Q: A histidine on a strand sits among the helices and loops that form this site on the target, PTS sugar transporter subunit IIA from Bacteria candidate phyla. The binder is a 69-residue minibinder.

Target: MDLKLADRLSPETVITNLKAREKMGAIREIAEHLVKKGLILNNEEFLRAIDNRENLESTGIGDGIAIPHAKTDAVRDLILTLAISKAGVDFEAVDGKPSHIIFMIVSPDSHKGEYIRILARLSKLVRKKGFKDRLLEARSKAEIIDVIRGLE

Starting design: SEEEEEAAELLREEIMSMTENAVKYLEEDYDEEAAQRILKKIEKLMEKKLFAKAFRTLLIDMGEVVENN

Backbone model:
């Protein structure tokens, strides 16, 4: 497998400091950013899909990380978005801690295999020592992408 | 309630689908025995309706298998 997370990110899908402080606000801030960048085929369907998924149960996995996700044909290809929250977002995470690193994954149904491979790579990446600190210290979208590239 | 049971069924379907895809991926490229242990662990969490914990566990355990290979 030749998947590189850094190749799935661009300045358009990186948010250097998310302003929302709670789960649904954060998800909507990220989603509206993607809509503004013209990356979404159907805005209402997209917003509904990501809202519906997070309302089922939180995707805050703990240790400062959340992975909001949805399957929807409102996107043509899998979109990986990385949002940094220096203040932290109450994502209702399983460990009760705020989330600072939020990876949003949205994909059409036709990309099931790619979706799982992205999750596997993310799982490996977030275990790297200093991963969160290096991202929180980064001061630009390019620097964030370089941190990801150096650690994967 | 009916709404709570419907939500639980949707989560169960999603997490089991993700788990099946993860197991297939891990069996093909990494470690079949570890993949089966993950499957059994997730199934037990799903029986208890611990959906958020199951999602987290799937991610963590998958990452361990990938890292160790």
């Amino acid at each position: 497998m030749d998947l590189k997370l850094a190749d799935r990110l661009s300045p358009e899908t990186v948010i250097t400091n998310l302003k929302a402080r709670e789960k649904m606000g954060a998800i909507r801030e990220i989603a509206e950013h993607l809509v503004k960048k013209g990356l979404i085929l159907n805005n209402e369907e997209f917003l509904r899909a990501i809202d519906n998924r997070e309302n089922l149960e939180s995707t805050g996995i703990g240790d400062g990380i959340a992975i909001p996700h949805a399957k929807t044909d409102a996107v043509r290809d899998l979109i990986l978005t990385l949002a940094i929250s220096k203040a932290g977002v109450d994502f209702e995470a399983v460990d009760g801690k705020p989330s600072h690193i939020i990876f949003m994954i949205v994909s059409p149904d036709s990309h099931k295999g790619e979706y799982i491979r992205i999750l596997a790579r993310l799982s490996k990446l977030v275990r790297k020592k200093g991963f969160k600190d290096r991202l929180l210290e980064a001061r630009s979208k390019a620097e964030i992408i370089d941190v990801i590239r150096g650690l994967e | 309630s009916e709404e709570e049971e419907e939500a639980a069924e949707l989560l169960r379907e999603e997490i089991m689908s993700m788990t099946e895809n993860a197991v297939k991926y891990l069996e093909e490229d990494y470690d079949e025995e570890a993949a089966q242990r993950i499957l059994k662990k997730i199934e037990k969490l799903m029986e208890k309706k611990l959906f958020a914990k199951a999602f987290r566990t799937l991610l963590i355990d998958m990452g361990e298998v990938v890292e160790n290979n």

How do they meet?

A: That histidine, target H69, touches E14 on binder helix 1 and F55 on binder helix 3, and those helices supply the interface. All structures and outcomes here are computed, with no experimental confirmation. Each candidate builds on the best design so far.

Q: Is the E14→L variant predicted to bind more strongly?

A: No, it is predicted to bind far more weakly, and is dropped. Binder E14 forms a salt bridge with target R53 and a hydrogen bond with target H69. Leucine can make neither, which may be why the binder has no reliable placement.

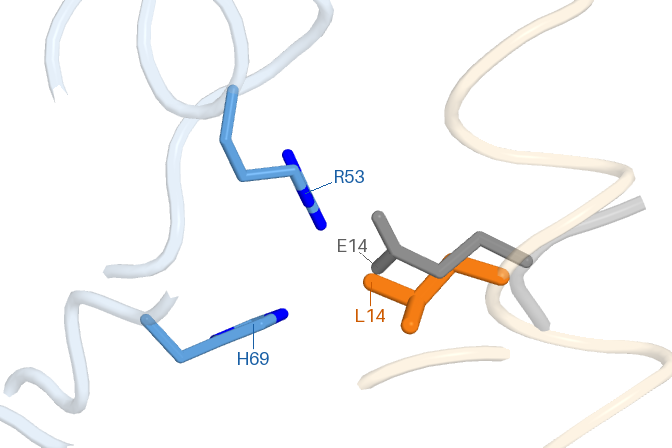
E14→L overlaid on the earlier pose, with the old side chain gray, the new one orange, and target R53 and H69 blue. The close-ups each come from a single predicted structure, whose polar contacts are dashed; the text follows the consensus of the predictions, so the two can differ.

Q: What's the likely effect of E14→R + Y30→L + E64→D?

A: Likely a large loss in binding, so the start stands. The pose becomes uncertain. Arginine would put positive charge beside target R53, and the shorter aspartate might miss the salt bridge from binder E64 to target R127. Binder Y30 has no lasting contact to lose, but the blame can't be apportioned.

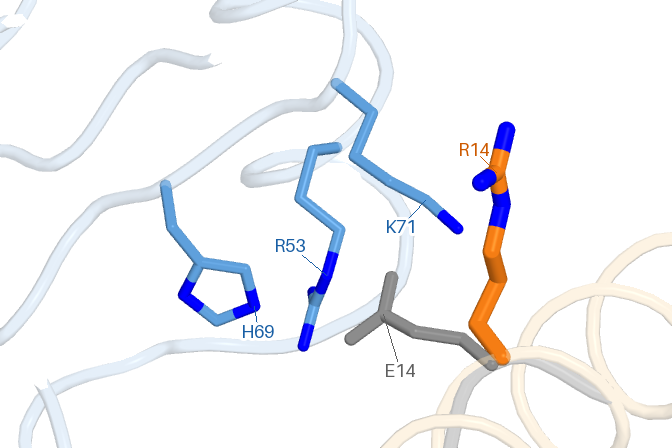
E14→R overlaid on the earlier pose, near target R53, H69 and K71.

Q: Does L11→F make this a weaker binder?

A: Yes, it is predicted weaker, so leucine stays. On helix 1, binder L11 rests against target L56 and E57. With phenylalanine no dependable pose emerges, perhaps because the ring is too bulky there.

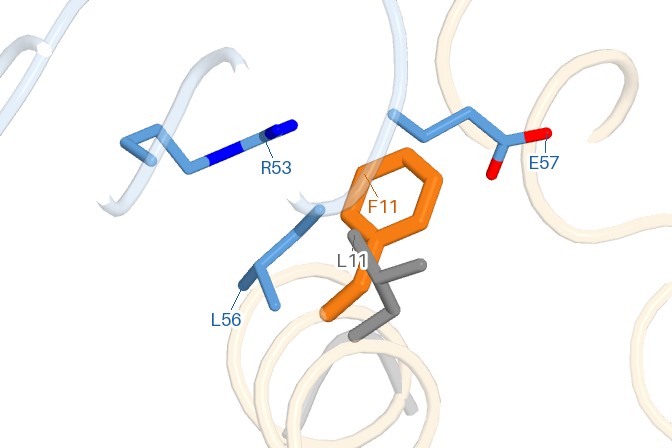
L11→F overlaid on the earlier pose, near target R53, L56 and E57.

Q: Is M18→I predicted to strengthen binding?

A: Yes, modelled binding is stronger, and this becomes the best design so far. Both side chains reach from helix 1 to target Y115, though the stiffer, branched isoleucine may fit better. Elsewhere, a backbone hydrogen bond to target S123 shifts from binder L59 to G63.

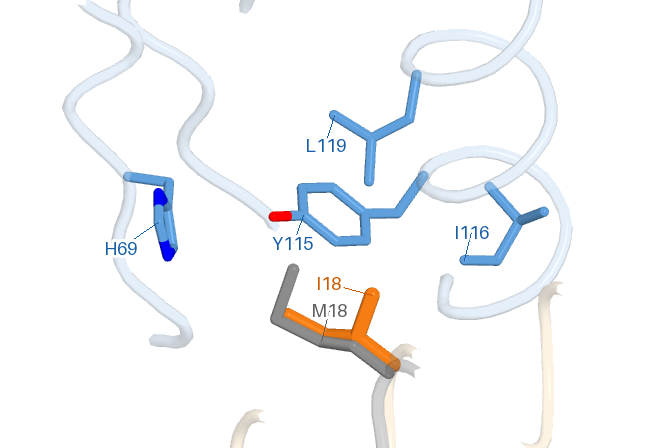
M18→I with target H69, Y115, I116 and L119.

Q: What's the likely effect of F55→L?

A: A large predicted loss, so phenylalanine is retained. Binder F55 lies against target I61 and H69, whereas leucine keeps I61 and trades H69 for target I67. The flat aromatic ring probably suits the histidine better.

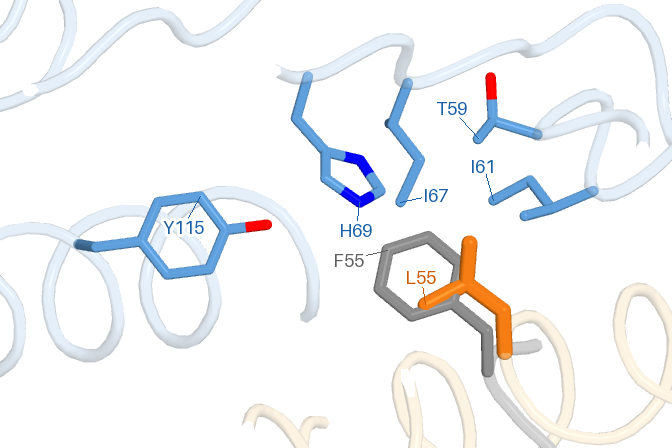
F55→L with target T59, I61, I67, H69 and Y115.

Q: Does F55→T + E64→Y weaken binding?

A: Yes, greatly in the prediction, and neither is kept. The binder finds no clear position. Small, polar threonine is unlikely to replace the ring against target I61 and H69. Binder E64 only grazes target R127 by now, but the tyrosine could still contribute to the loss.

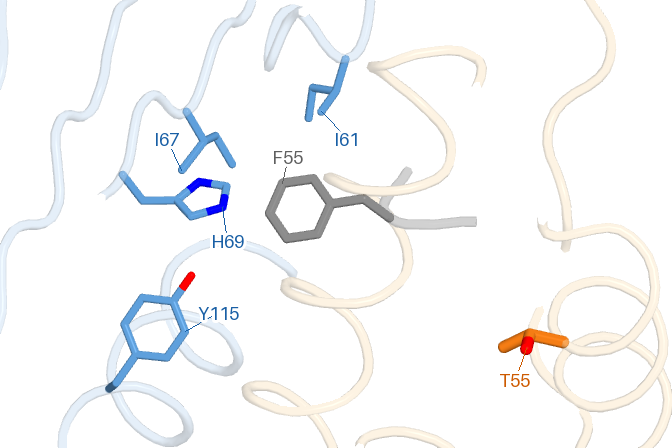
F55→T overlaid on the earlier pose, near target I61, I67, H69 and Y115.

Q: Is the S17→L variant expected to bind more strongly?

A: No, it is expected to bind more weakly, so serine stays. Binder S17, on helix 1, has no consistent contact at this stage, and leucine just brushes target K71 and K112. A greasy side chain may be a poor neighbour for those charged lysines.

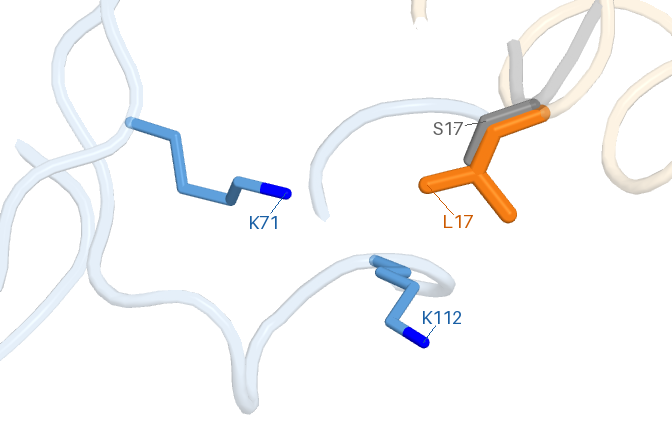
S17→L with target K71 and K112.

Q: What's the likely effect of L11→Y + E64→W?

A: Likely a steep loss in computed binding, and both are discarded. No trustworthy pose remains. Tyrosine may crowd target L56 and E57, as suspected for phenylalanine, while tryptophan replaces an acid near target R127. Their effects can't be separated.

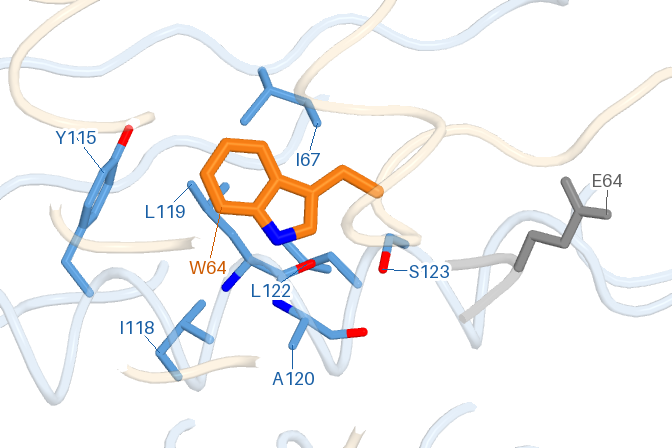
E64→W overlaid on the earlier pose, with target residues including Y115, L119, A120 and S123.

Q: Does F51→L make the binder weaker?

A: Yes, it is predicted far weaker, and is set aside. Either residue at this helix 3 position only skims target E57, so direct contacts don't explain the drop. Binder I18 does lose its packing against target Y115, suggesting that F51 may help hold the helices in place.

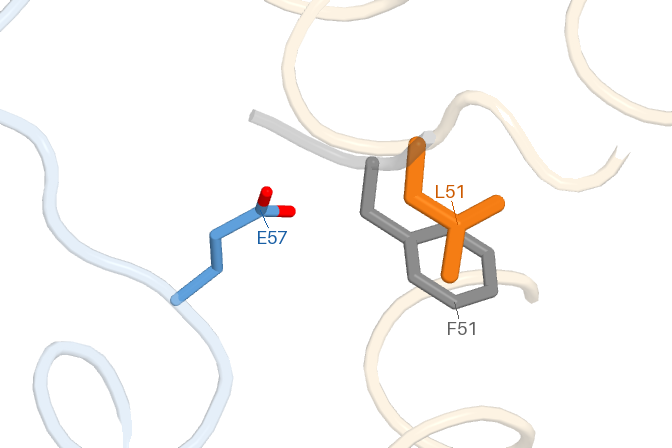
F51→L with target E57.

Q: Is A52→L predicted to tighten binding?

A: Yes, predicted binding improves, and the mutation joins M18→I. On helix 3, alanine touches target E57 and hydrogen-bonds to it through the backbone. Leucine preserves both interactions and also reaches target S58, T59, G60 and V94, apparently filling spare room along these loops.

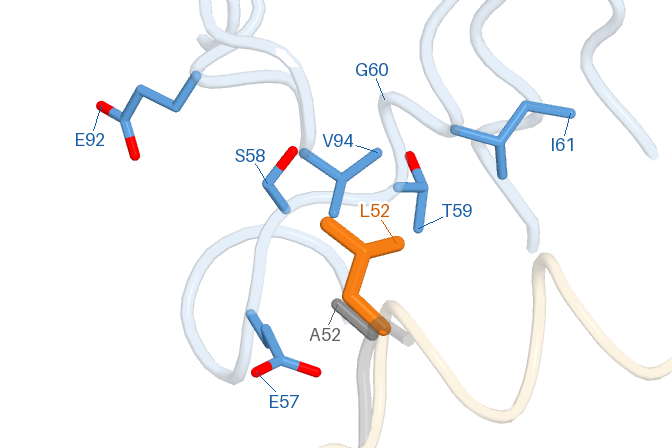
A52→L with target residues including E57, S58, T59, G60 and V94.

Q: What's the likely effect of L11→V + R56→F?

A: A large loss in modelled binding, so neither carries forward. Valine still meets target L56 and E57. Phenylalanine stays against target I61 but lacks the arginine's hydrogen bond to that residue's backbone and its salt bridge with target D63. Those polar losses are a plausible cause, though valine isn't cleared.

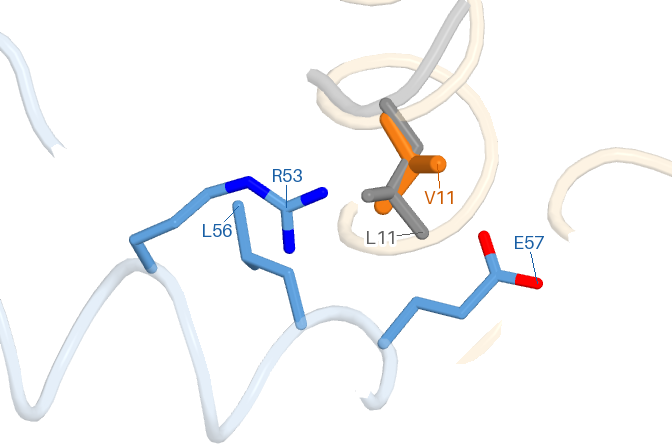
L11→V with target R53, L56 and E57.

Q: Does A7→K + N21→G weaken binding?

A: No, it is predicted to strengthen it, giving a new best design so far. Both sit on helix 1. Lysine settles against target L56, which alanine hardly reaches, possibly using its long hydrocarbon stem. Glycine gives up most of the asparagine's contact with target I116, and binder M62 loses target L119. Neither mutation can be credited alone.

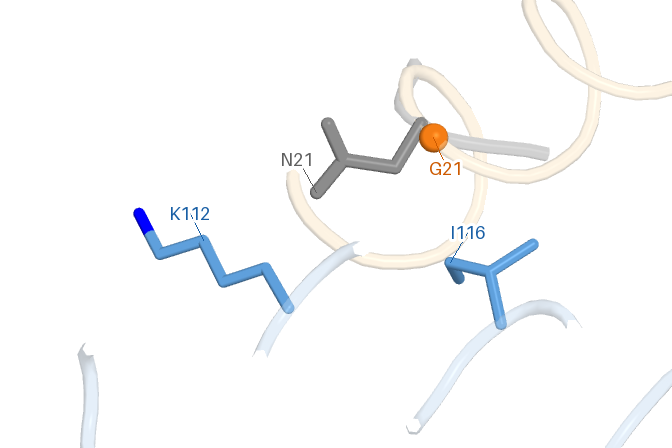
N21→G with target K112 and I116.

Q: Is L52→W + R56→E + E67→N predicted to bind more strongly?

A: No, predicted binding is far weaker, and the candidate is dropped. Its placement is unresolved, and any of these helix 3 changes could be responsible. Tryptophan may overfill the space along target E57 to T59, glutamate can't donate the arginine's hydrogen bond to target I61, and asparagine can't form a salt bridge with target R127.

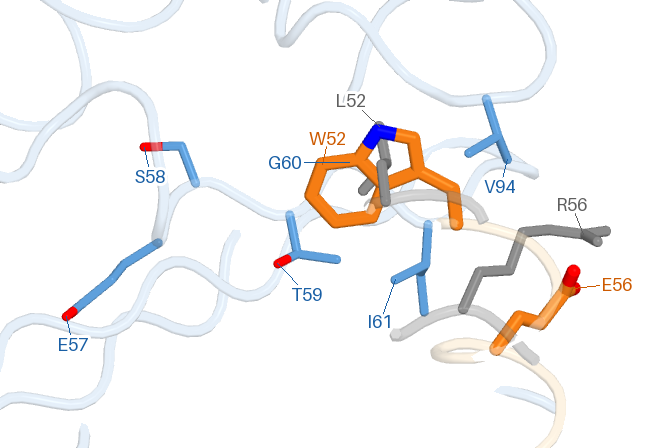
L52→W + R56→E with target E57, S58, T59, G60, I61 and V94.

Q: What's the likely effect of I60→K?

A: Likely no real change in computed binding, so isoleucine remains. Either side chain on helix 3 makes only glancing contact with target R127. Binder R56 picks up target V94, without evident benefit.

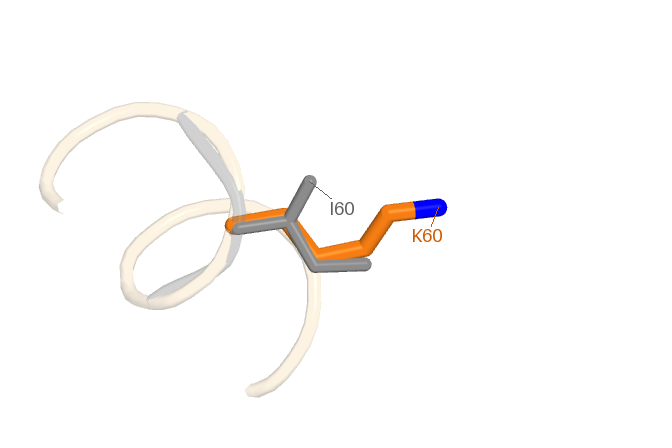
I60→K, with no target residue close enough to draw.

Q: Does E2→K + A22→T make this a weaker binder?

A: No, predicted binding is about the same, and the pair isn't adopted. On helix 1, position 2 has no persistent target contact either way, and threonine, like alanine, only brushes target I116. Binder M62 regains target L119.

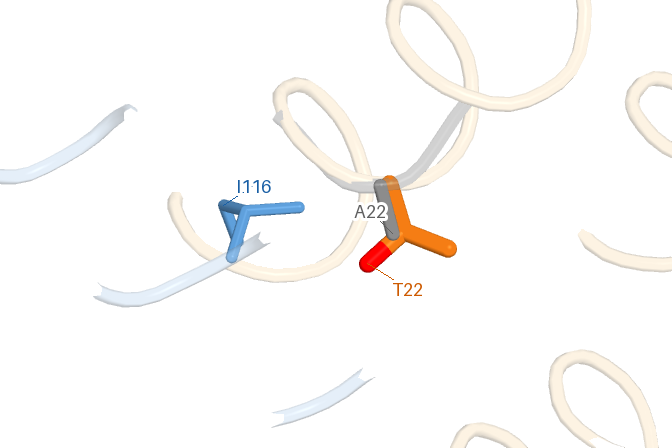
A22→T with target I116.

Q: Is A22→T + K48→E + V66→L predicted to bind more strongly?

A: Yes, it is predicted stronger, and all three are kept. On helix 3, leucine retains the valine's contact with target K124 and adds target A120. Binder T22 still only grazes target I116, and position 48, on helix 2, has no stable contact before or after. Binder M62 regains target L119, as it does in the previous, neutral candidate. The leucine's longer reach is a reasonable explanation, but no candidate isolates it.

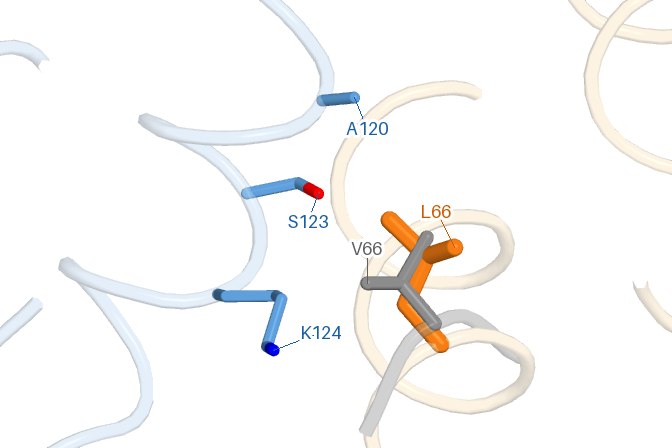
V66→L with target A120, S123 and K124.

Q: Which design is best overall?

A: This one, predicted to bind far more strongly than the start, with a confidently modelled interface. It carries A7→K + M18→I + N21→G + A22→T + K48→E + A52→L + V66→L.

Final design: SEEEEEKAELLREEIMSITEGTVKYLEEDYDEEAAQRILKKIEKLMEEKLFLKAFRTLLIDMGEVLENN

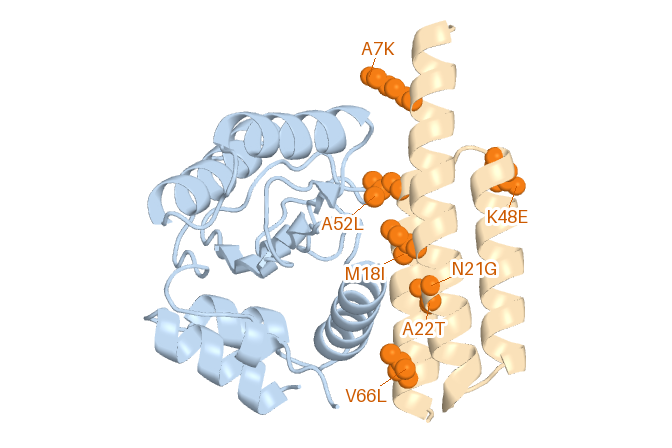
The final complex, with the target pale blue, the binder pale orange, and side chains that differ from the start as orange spheres.

Q: What does this target want from a binder?

A: The predictions favor well-fitted hydrophobic side chains alongside specific polar contacts. On helix 1, that means glutamate at 14 for target R53 and H69, leucine at 11 for target L56 and E57, and isoleucine at 18 for target Y115. On helix 3, they favor leucine at 52 along the target's loops, phenylalanine at 55 against target I61 and H69, and probably arginine at 56 for target I61 and D63. Binder F51 matters despite scant contact.

Binder K7 and L66 add packing, and E67 pairs with target R127, though their support comes only from combined mutations. Binder L10, Y25, L59 and M62 supply further hydrophobic contact but are never varied.

The predictions argue against leucine at binder positions 14, 17, 51 or 55, and against aromatic bulk at 11. Less certainly, they also discourage reversing the charge at 14 or 56, or enlarging 52 to tryptophan.